The target is a DUF3297 family protein from Oceanospirillaceae, possibly a single domain of it. Its binding site spans strands, loops and a short helix, mixing hydrophobic and charged side chains.

Target sequence: MSDSKPELPNHLSINPRSPHYVEACFEFDIGIRFKGKERTDVEEYNISEGWVKVASPTAKDRFGRPLLMKLKGEVEAFYK

The binder is a nanobody, numbered sequentially along its chain.

Starting design: QVQLVESGGGLVQPGGSLRLSCAASGFKIRLYYMYWVRQAPGKGPEWLSHMNPFGLPTKYTDSVKGRFTISRDNAKNTLYLQMNSLKPDDTAVYYCVAQRSRDSDRFYWGQGTQVTVSS

The two are predicted to dock like this:
């Protein structure tokens, strides 16, 4: 039988090099609401601290990689 | 081995629609950034839209916004591009592209599928 979905953690990143990456969660589709609206550009969230990270369209580090922007506000994560 | 195979291209009249598919093997598309990129003759590549592992598309380029829709079926490991209201300017080779993480400089490209919009 299929295993139960793991509980979504308080802090989750899509980056496999992050200490907050939990691969088992990504066996299922995940939705993120920020300030009551679903966002599709989230790369990392923290519910208790109330923020999401999204890739900057313009700001880059010295190696040309997009910086992440932290947006503060109410965060909800759920399985779809 | 990572493979991406696009299909669904062809010749279509202006105002028509096409649905492109990209069948992926060797990895789960839900764990990757997945992109649609097109390249018209004599132009640089245009990155149309993408989906990250959380699932929904972020933003479309202005040239296709409102007409094209990216989607995926994780159970079939397949990425889609629904193209409506096609214009001659949409004529290009369309590529499916995969990237493991934002830190990776390795991109996996499909062979591309030709879309030609002409009367």
């Amino acid at each position: 039988m299929s295993d139960s979905k793991p509980e979504l953690p308080n802090h989750l990143s899509i980056n496999p090099r992050s200490p907050h990456y939990v691969e088992a969660c990504f066996e299922f589709d995940i939705g993120i609401r920020f300030k009551g609206k679903e966002r599709t550009d989230v790369e990392e969230y923290n519910i208790s601290e109330g923020w999401v990270k999204v890739a900057s369209p313009t700001a880059k580090d010295r190696f040309g990689r997009p910086l992440l922007m932290k947006l503060k506000g109410e965060v909800e994560a759920f399985y779809k | 081995q990572v493979q991406l195979v696009e299909s669904g291209g062809g010749l279509v009249q202006p105002g028509g629609s096409l649905r492109l598919s990209c069948a992926a093997s060797g990895f789960k598309i839900r764990l990757y950034y997945m992109y649609w990129v097109r390249q018209a003759p004599g132009k640089g590549p245009e990155w149309l839209s993408h989906m990250n592992p959380f699932g929904l598309p972020t933003k479309y380029t202005d040239s296709v916004k409102g007409r094209f829709t990216i989607s995926r079926d994780n159970a079939k490991n397949t990425l889609y591009l629904q193209m409506n209201s096609l214009k001659p300017d949409d004529t290009a080779v369309y590529y499916c592209v995969a990237q493991r993480s934002r830190d990776s400089d390795r991109f996996y490209w499909g062979q591309g599928t030709q879309v030609t919009v002409s009367s």

All structures and changes in binding described here are computed, not measured. Each variant mutates the best design so far and is compared with it.

The first variant is P53->F, in CDR2, where the proline rests against target I14 and F26. The predicted binding outcome is a loss. No reliable bound arrangement emerges, perhaps because phenylalanine is too bulky or the loop needs proline's rigidity.

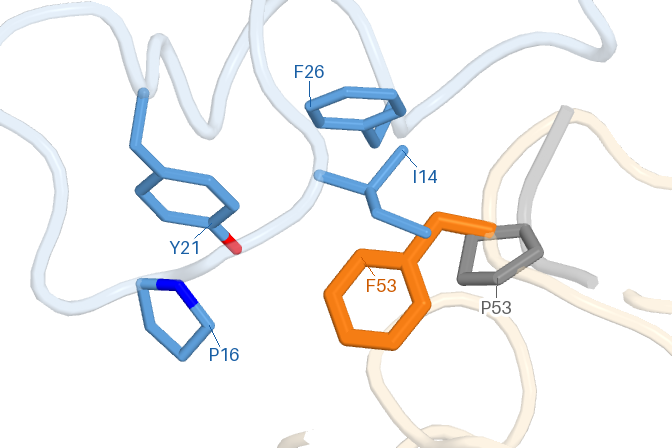
P53->F beside target I14, P16, Y21 and F26, with the old side chain gray, the new one orange and target residues blue. Here and below, any dashes link polar atoms that lie close in one sampled model; the text counts only contacts that most of the models share.

Next comes T58->Y + R106->V. Binder T58, in CDR2, touches target D41, while R106, in CDR3, has no lasting contact. With both in place, the binder is predicted to outperform the starting design, and both are kept. The tyrosine reaches target A55 and P66 as well as D41, and binder Q99 gains a hydrogen bond to target R65. V106 makes no steady contact, so the broad ring is the likelier contributor, though this variant cannot separate the two.

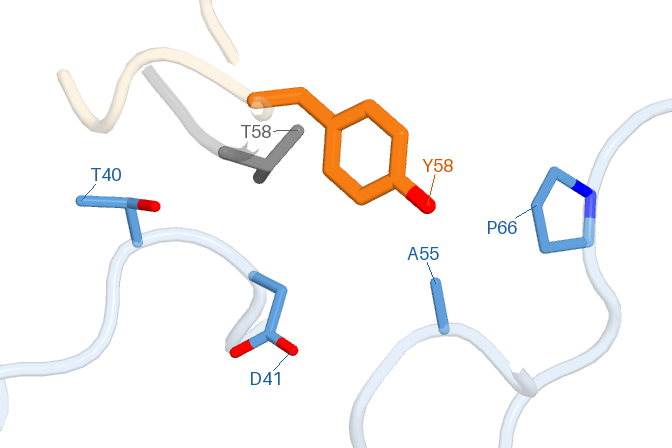
T58->Y with target T40, D41, A55 and P66.

P53->W returns to the proline lying against target I14 and F26. Predicted affinity stands far below that of the best design so far, and the binder cannot be placed with confidence. The two aromatic substitutions together suggest that this spot has little spare room.

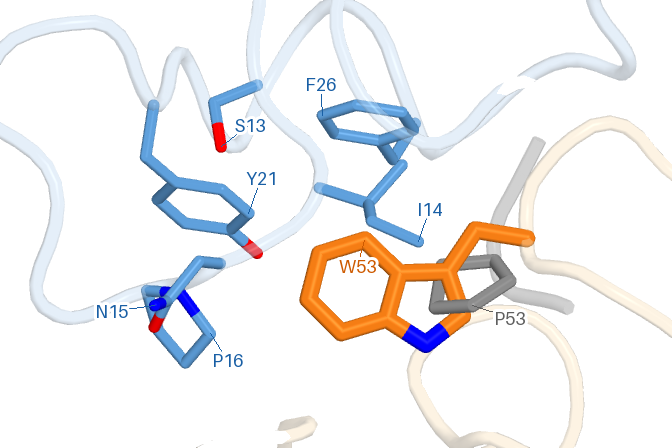
P53->W among target I14, P16, Y21 and F26.

F54->P + L56->T + Y58->L alters CDR2. Binder F54 sits among target L12, I14, F26, I30, V42, E43 and Y45, with a backbone hydrogen bond to I30. Binder L56 touches target T40, and Y58 covers target D41, A55 and P66. The computed outcome is a large loss, with no dependable complex. Proline lacks both the aromatic ring and a backbone NH, a plausible cause, but all three side chains shrink together.

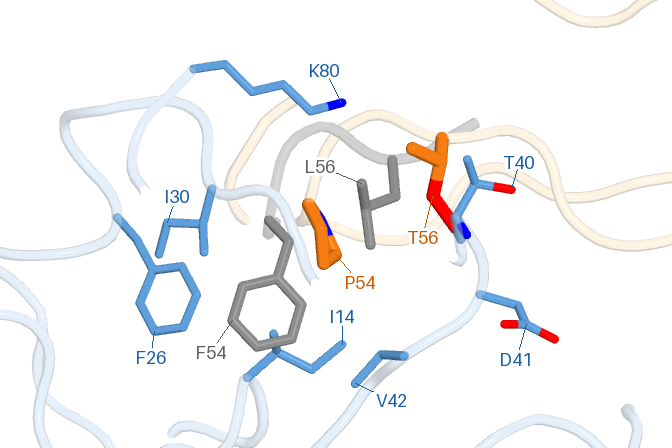
F54->P + L56->T near target I14, F26, I30, T40 and V42.

In L56->M + R102->D + S104->D, the leucine again starts against target T40. Binder R102, in CDR3, forms a salt bridge with target E43, hydrogen bonds to R65 and P66, and lies against L68. Binder S104 grazes target F63 and R65. This variant is predicted to fall far short of the best design so far, and its position on the target is uncertain. Placing a negative charge by target E43 may be responsible, although that mutation is not isolated.

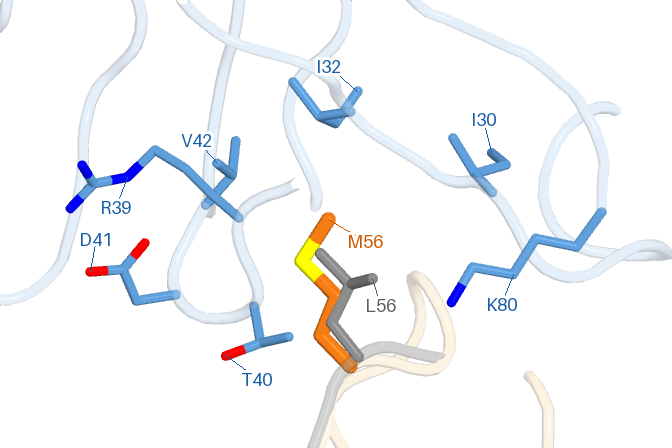
L56->M near target I30, I32, T40 and V42.

P57->A changes a CDR2 proline that touches target T40 and hydrogen bonds to it through the backbone. Expected affinity stands far above that of the best design so far, so the alanine is carried forward. The hydrogen bond survives without the packing. Elsewhere, binder F54 packs against target I32, binder Y60 against target P66, and binder R102 against target E43. Releasing proline's backbone constraint may let the loop settle more closely.

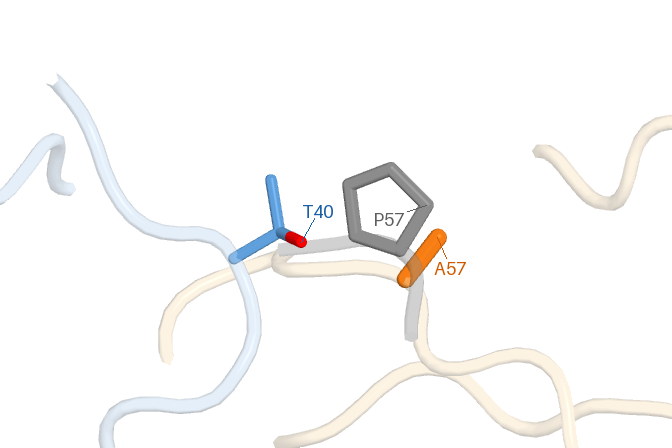
P57->A beside target T40.

L31->K replaces a CDR1 leucine that leans on target E23. The predicted result is a loss. The lysine keeps that contact and adds a salt bridge to E23, so the contacts alone do not explain the drop. An exposed ion pair may simply repay too little of the cost of shedding water.

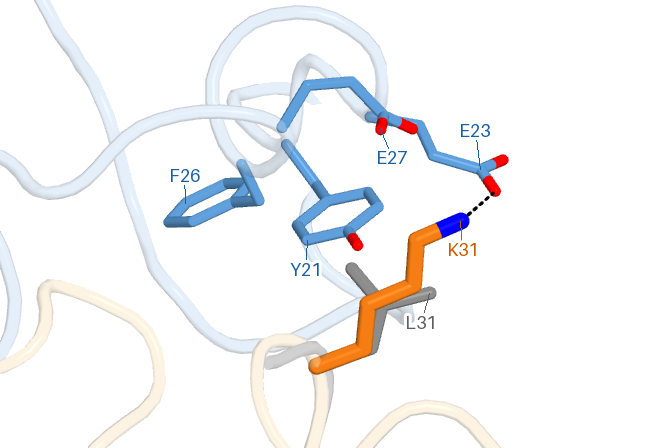
L31->K with target Y21, E23, F26 and E27.

Y58->T removes the ring that spans target D41, A55 and P66. With threonine restored, the binder is predicted to underperform the best design so far by a wide margin. T58 only brushes target T40 and D41, and binder F54 and Y60 lose their contacts with target I32 and P66, respectively. This single mutation shows that the tyrosine matters in the model, probably by covering surface that threonine cannot reach.

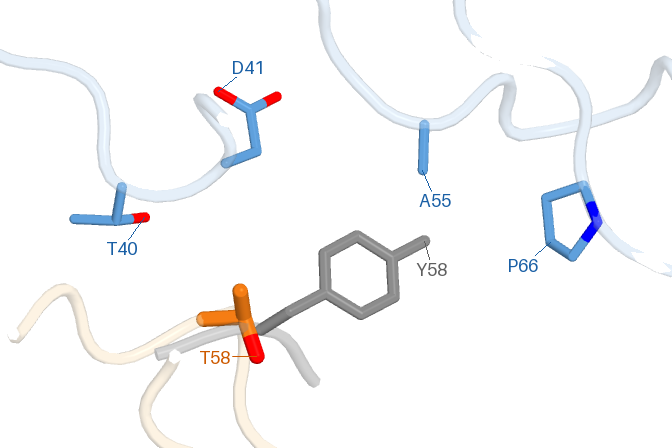
Y58->T with target T40, D41, A55 and P66.

The next variant is R30->K + F54->H + G55->P. Binder R30, in CDR1, pairs with target E27, F54 fills the hydrophobic cluster around target I14 and F26, and G55 skims target D29. Computed affinity stands far below that of the best design so far, with no trustworthy bound structure. A polar ring in the cluster or a stiffened turn could each be at fault, and the lysine cannot be excluded.

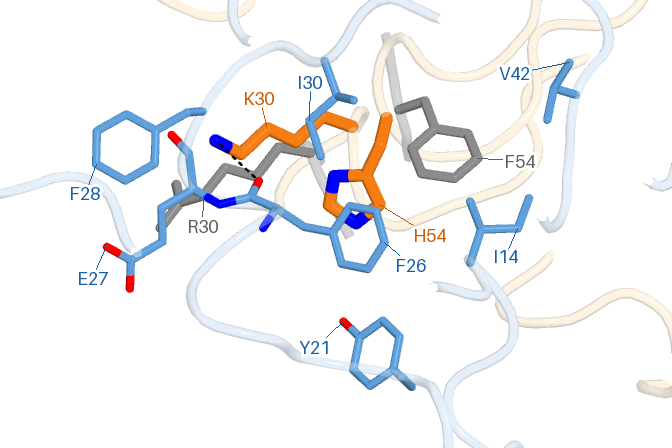
F54->H + R30->K near target I14, F26, E27, I30 and V42.

A57->P + Y58->T + S104->D reverts two CDR2 positions and changes a CDR3 serine that now lacks steady contacts. Binder A57 hydrogen bonds to target T40, and Y58 lies across target D41, A55 and P66. The modelled outcome is a large loss. The T40 bond remains, but T58 reaches only D41. Binder D104 gains a salt bridge to target R17 and a backbone hydrogen bond to R65, which apparently cannot offset two reversions that each look unfavorable alone.

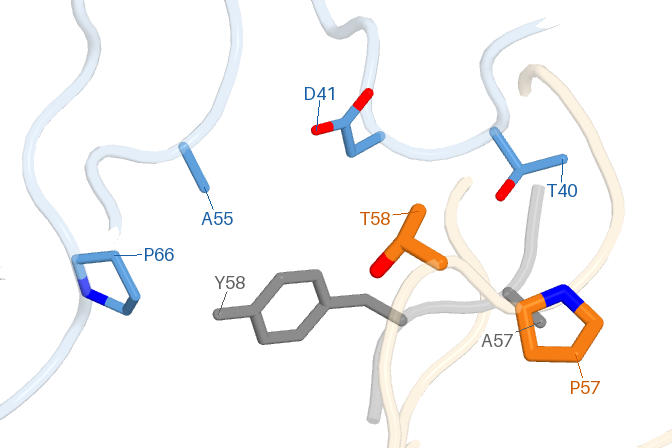
Y58->T + A57->P with target T40, D41, A55 and P66.

R102->Y replaces the arginine that pairs with target E43 and contacts R65, P66 and L68. With tyrosine there, the binder is expected to trail the best design so far badly. The ring packs against target R65, P66 and L68 and keeps the hydrogen bond to the P66 backbone, but the salt bridge and the bond to R65 disappear. Pairing with E43 seems to outweigh any repulsion from the nearby target R65.

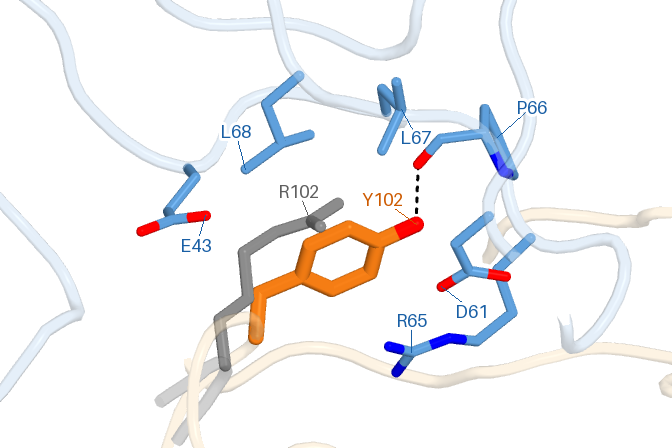
R102->Y among target E43, R65, P66 and L68.

F54->Y + S101->V alters the phenylalanine in the target's hydrophobic cluster and a CDR3 serine resting on target P16. Predicted affinity stands far below that of the best design so far, and no convincing complex forms. The cluster may not accommodate a hydroxyl, or the branched valine may crowd P16.

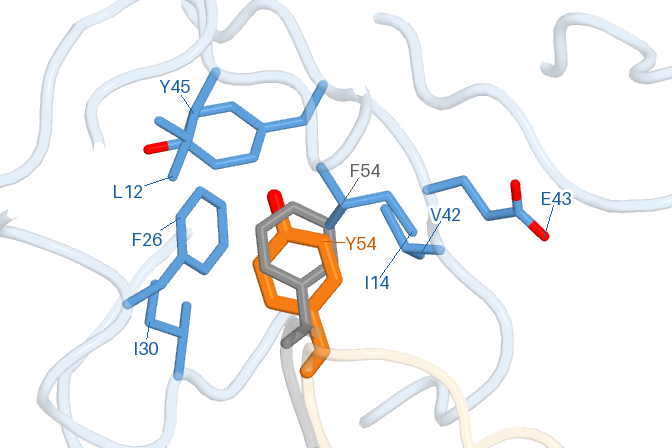
F54->Y among target L12, I14, F26, I30, V42 and Y45.

D103->N neutralizes a CDR3 aspartate that forms a salt bridge with target R17. The predicted outcome is a wash, and the aspartate stays. Asparagine hydrogen bonds to target N15 instead, which suggests that one polar contact can stand in for another here.

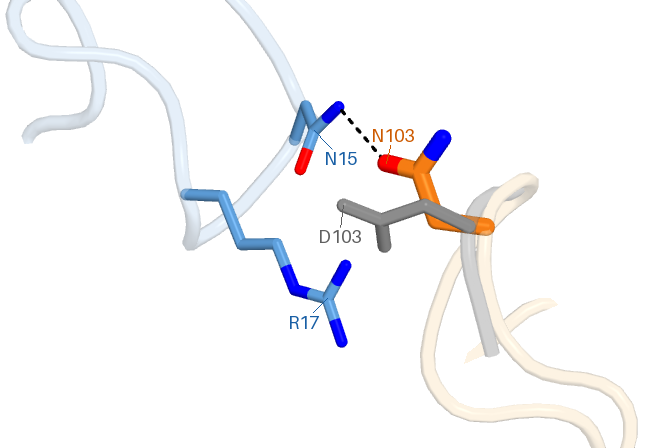
D103->N with target N15 and R17.

In R30->W + S104->D + D105->S, binder R30 begins paired with target E27 and D105 with target R62, while S104 has no stable partner. With these mutations, the binder is predicted to outperform the best design so far, and all three are kept. Both salt bridges go, but the tryptophan lies against target F26 and E27. Binder L31 also reaches target F26, and the framework residues R72 and N74 hydrogen bond to the backbones of target F26 and E27, respectively. Binder D104 and S105 scarcely touch the target, so better seating against the helix is the likeliest, though unproven, explanation.

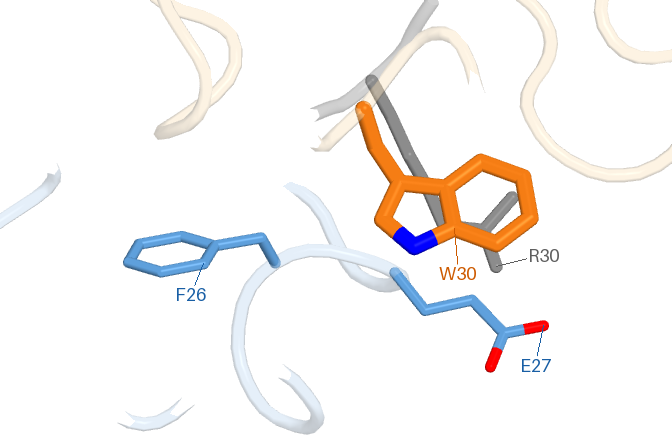
R30->W with target F26 and E27.

W30->K exchanges the ring lying on target F26 and E27 for a positive charge. Modelled affinity stands far below that of the best design so far. Lysine forms a salt bridge with E27 but misses F26, and the contacts recently gained by binder L31, R72 and N74 vanish. Aromatic packing appears to be worth more here than an ion pair.

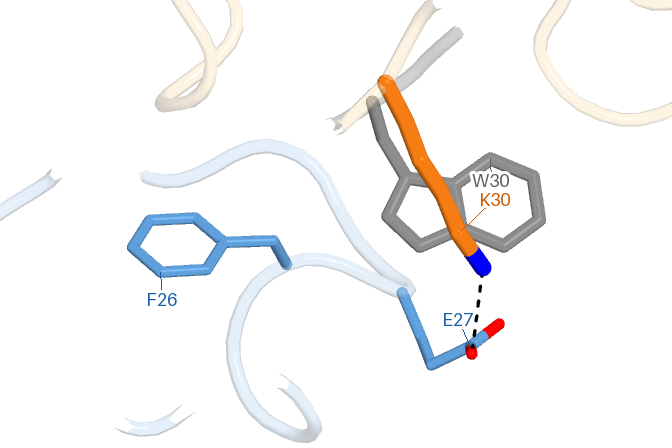
W30->K with target F26 and E27.

L31->K + L56->N + Q99->I touches all three CDRs. Binder L31 contacts target E23 and F26, L56 contacts target T40 and V42, and Q99 hydrogen bonds to target R65. The computed outcome is a large loss. K31 pairs with target E23 but leaves F26, N56 trades target V42 for hydrogen bonds to K80 and the I30 backbone, and I99 has no steady partner. The new polar contacts seem a poor exchange, though only the lysine has been tested alone.

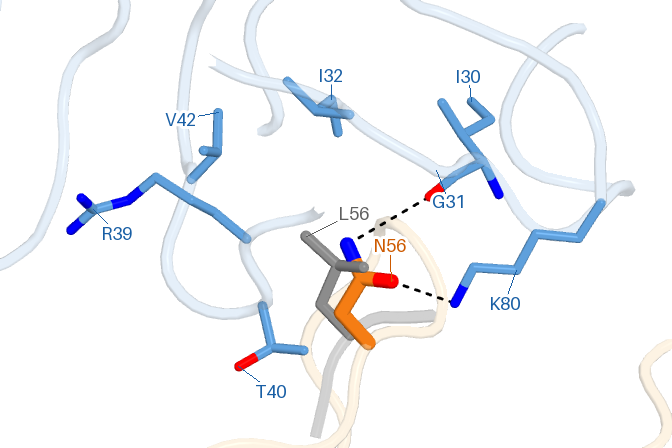
L56->N near target I30, T40, V42 and K80.

The best design overall carries R30->W + P57->A + T58->Y + S104->D + D105->S + R106->V. It is predicted to bind far better than the starting design, with a confidently modelled interface.

Final design: QVQLVESGGGLVQPGGSLRLSCAASGFKIWLYYMYWVRQAPGKGPEWLSHMNPFGLAYKYTDSVKGRFTISRDNAKNTLYLQMNSLKPDDTAVYYCVAQRSRDDSVFYWGQGTQVTVSS

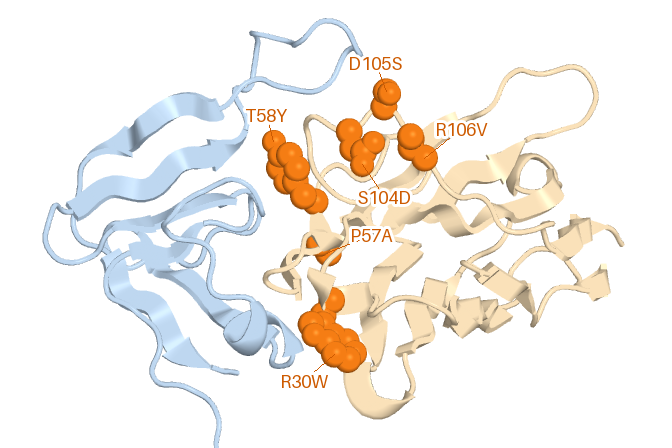
The final complex, with the target pale blue, the binder pale orange and side chains that differ from the start as orange spheres.

For this target, the predictions favor a binder built around CDR2. Binder F54 fills the hydrophobic cluster that includes target I14, F26, I30 and V42, flanked by a compact P53 and a nonpolar L56, although positions 54 and 56 were only changed alongside others. Alanine at binder position 57 keeps the backbone bond to target T40, and tyrosine at 58 covers target D41 and A55. In CDR1, tryptophan at 30 and leucine at 31 suit the helix around target F26. In CDR3, arginine at 102 supplies the charge that target E43 appears to need, while position 103 accepts aspartate or asparagine.

The predictions disfavor large rings at binder position 53, proline at 57, a short side chain at 58 and loss of the arginine at 102. They also argue against lysine at 30 or 31, even though it pairs with the target's glutamates.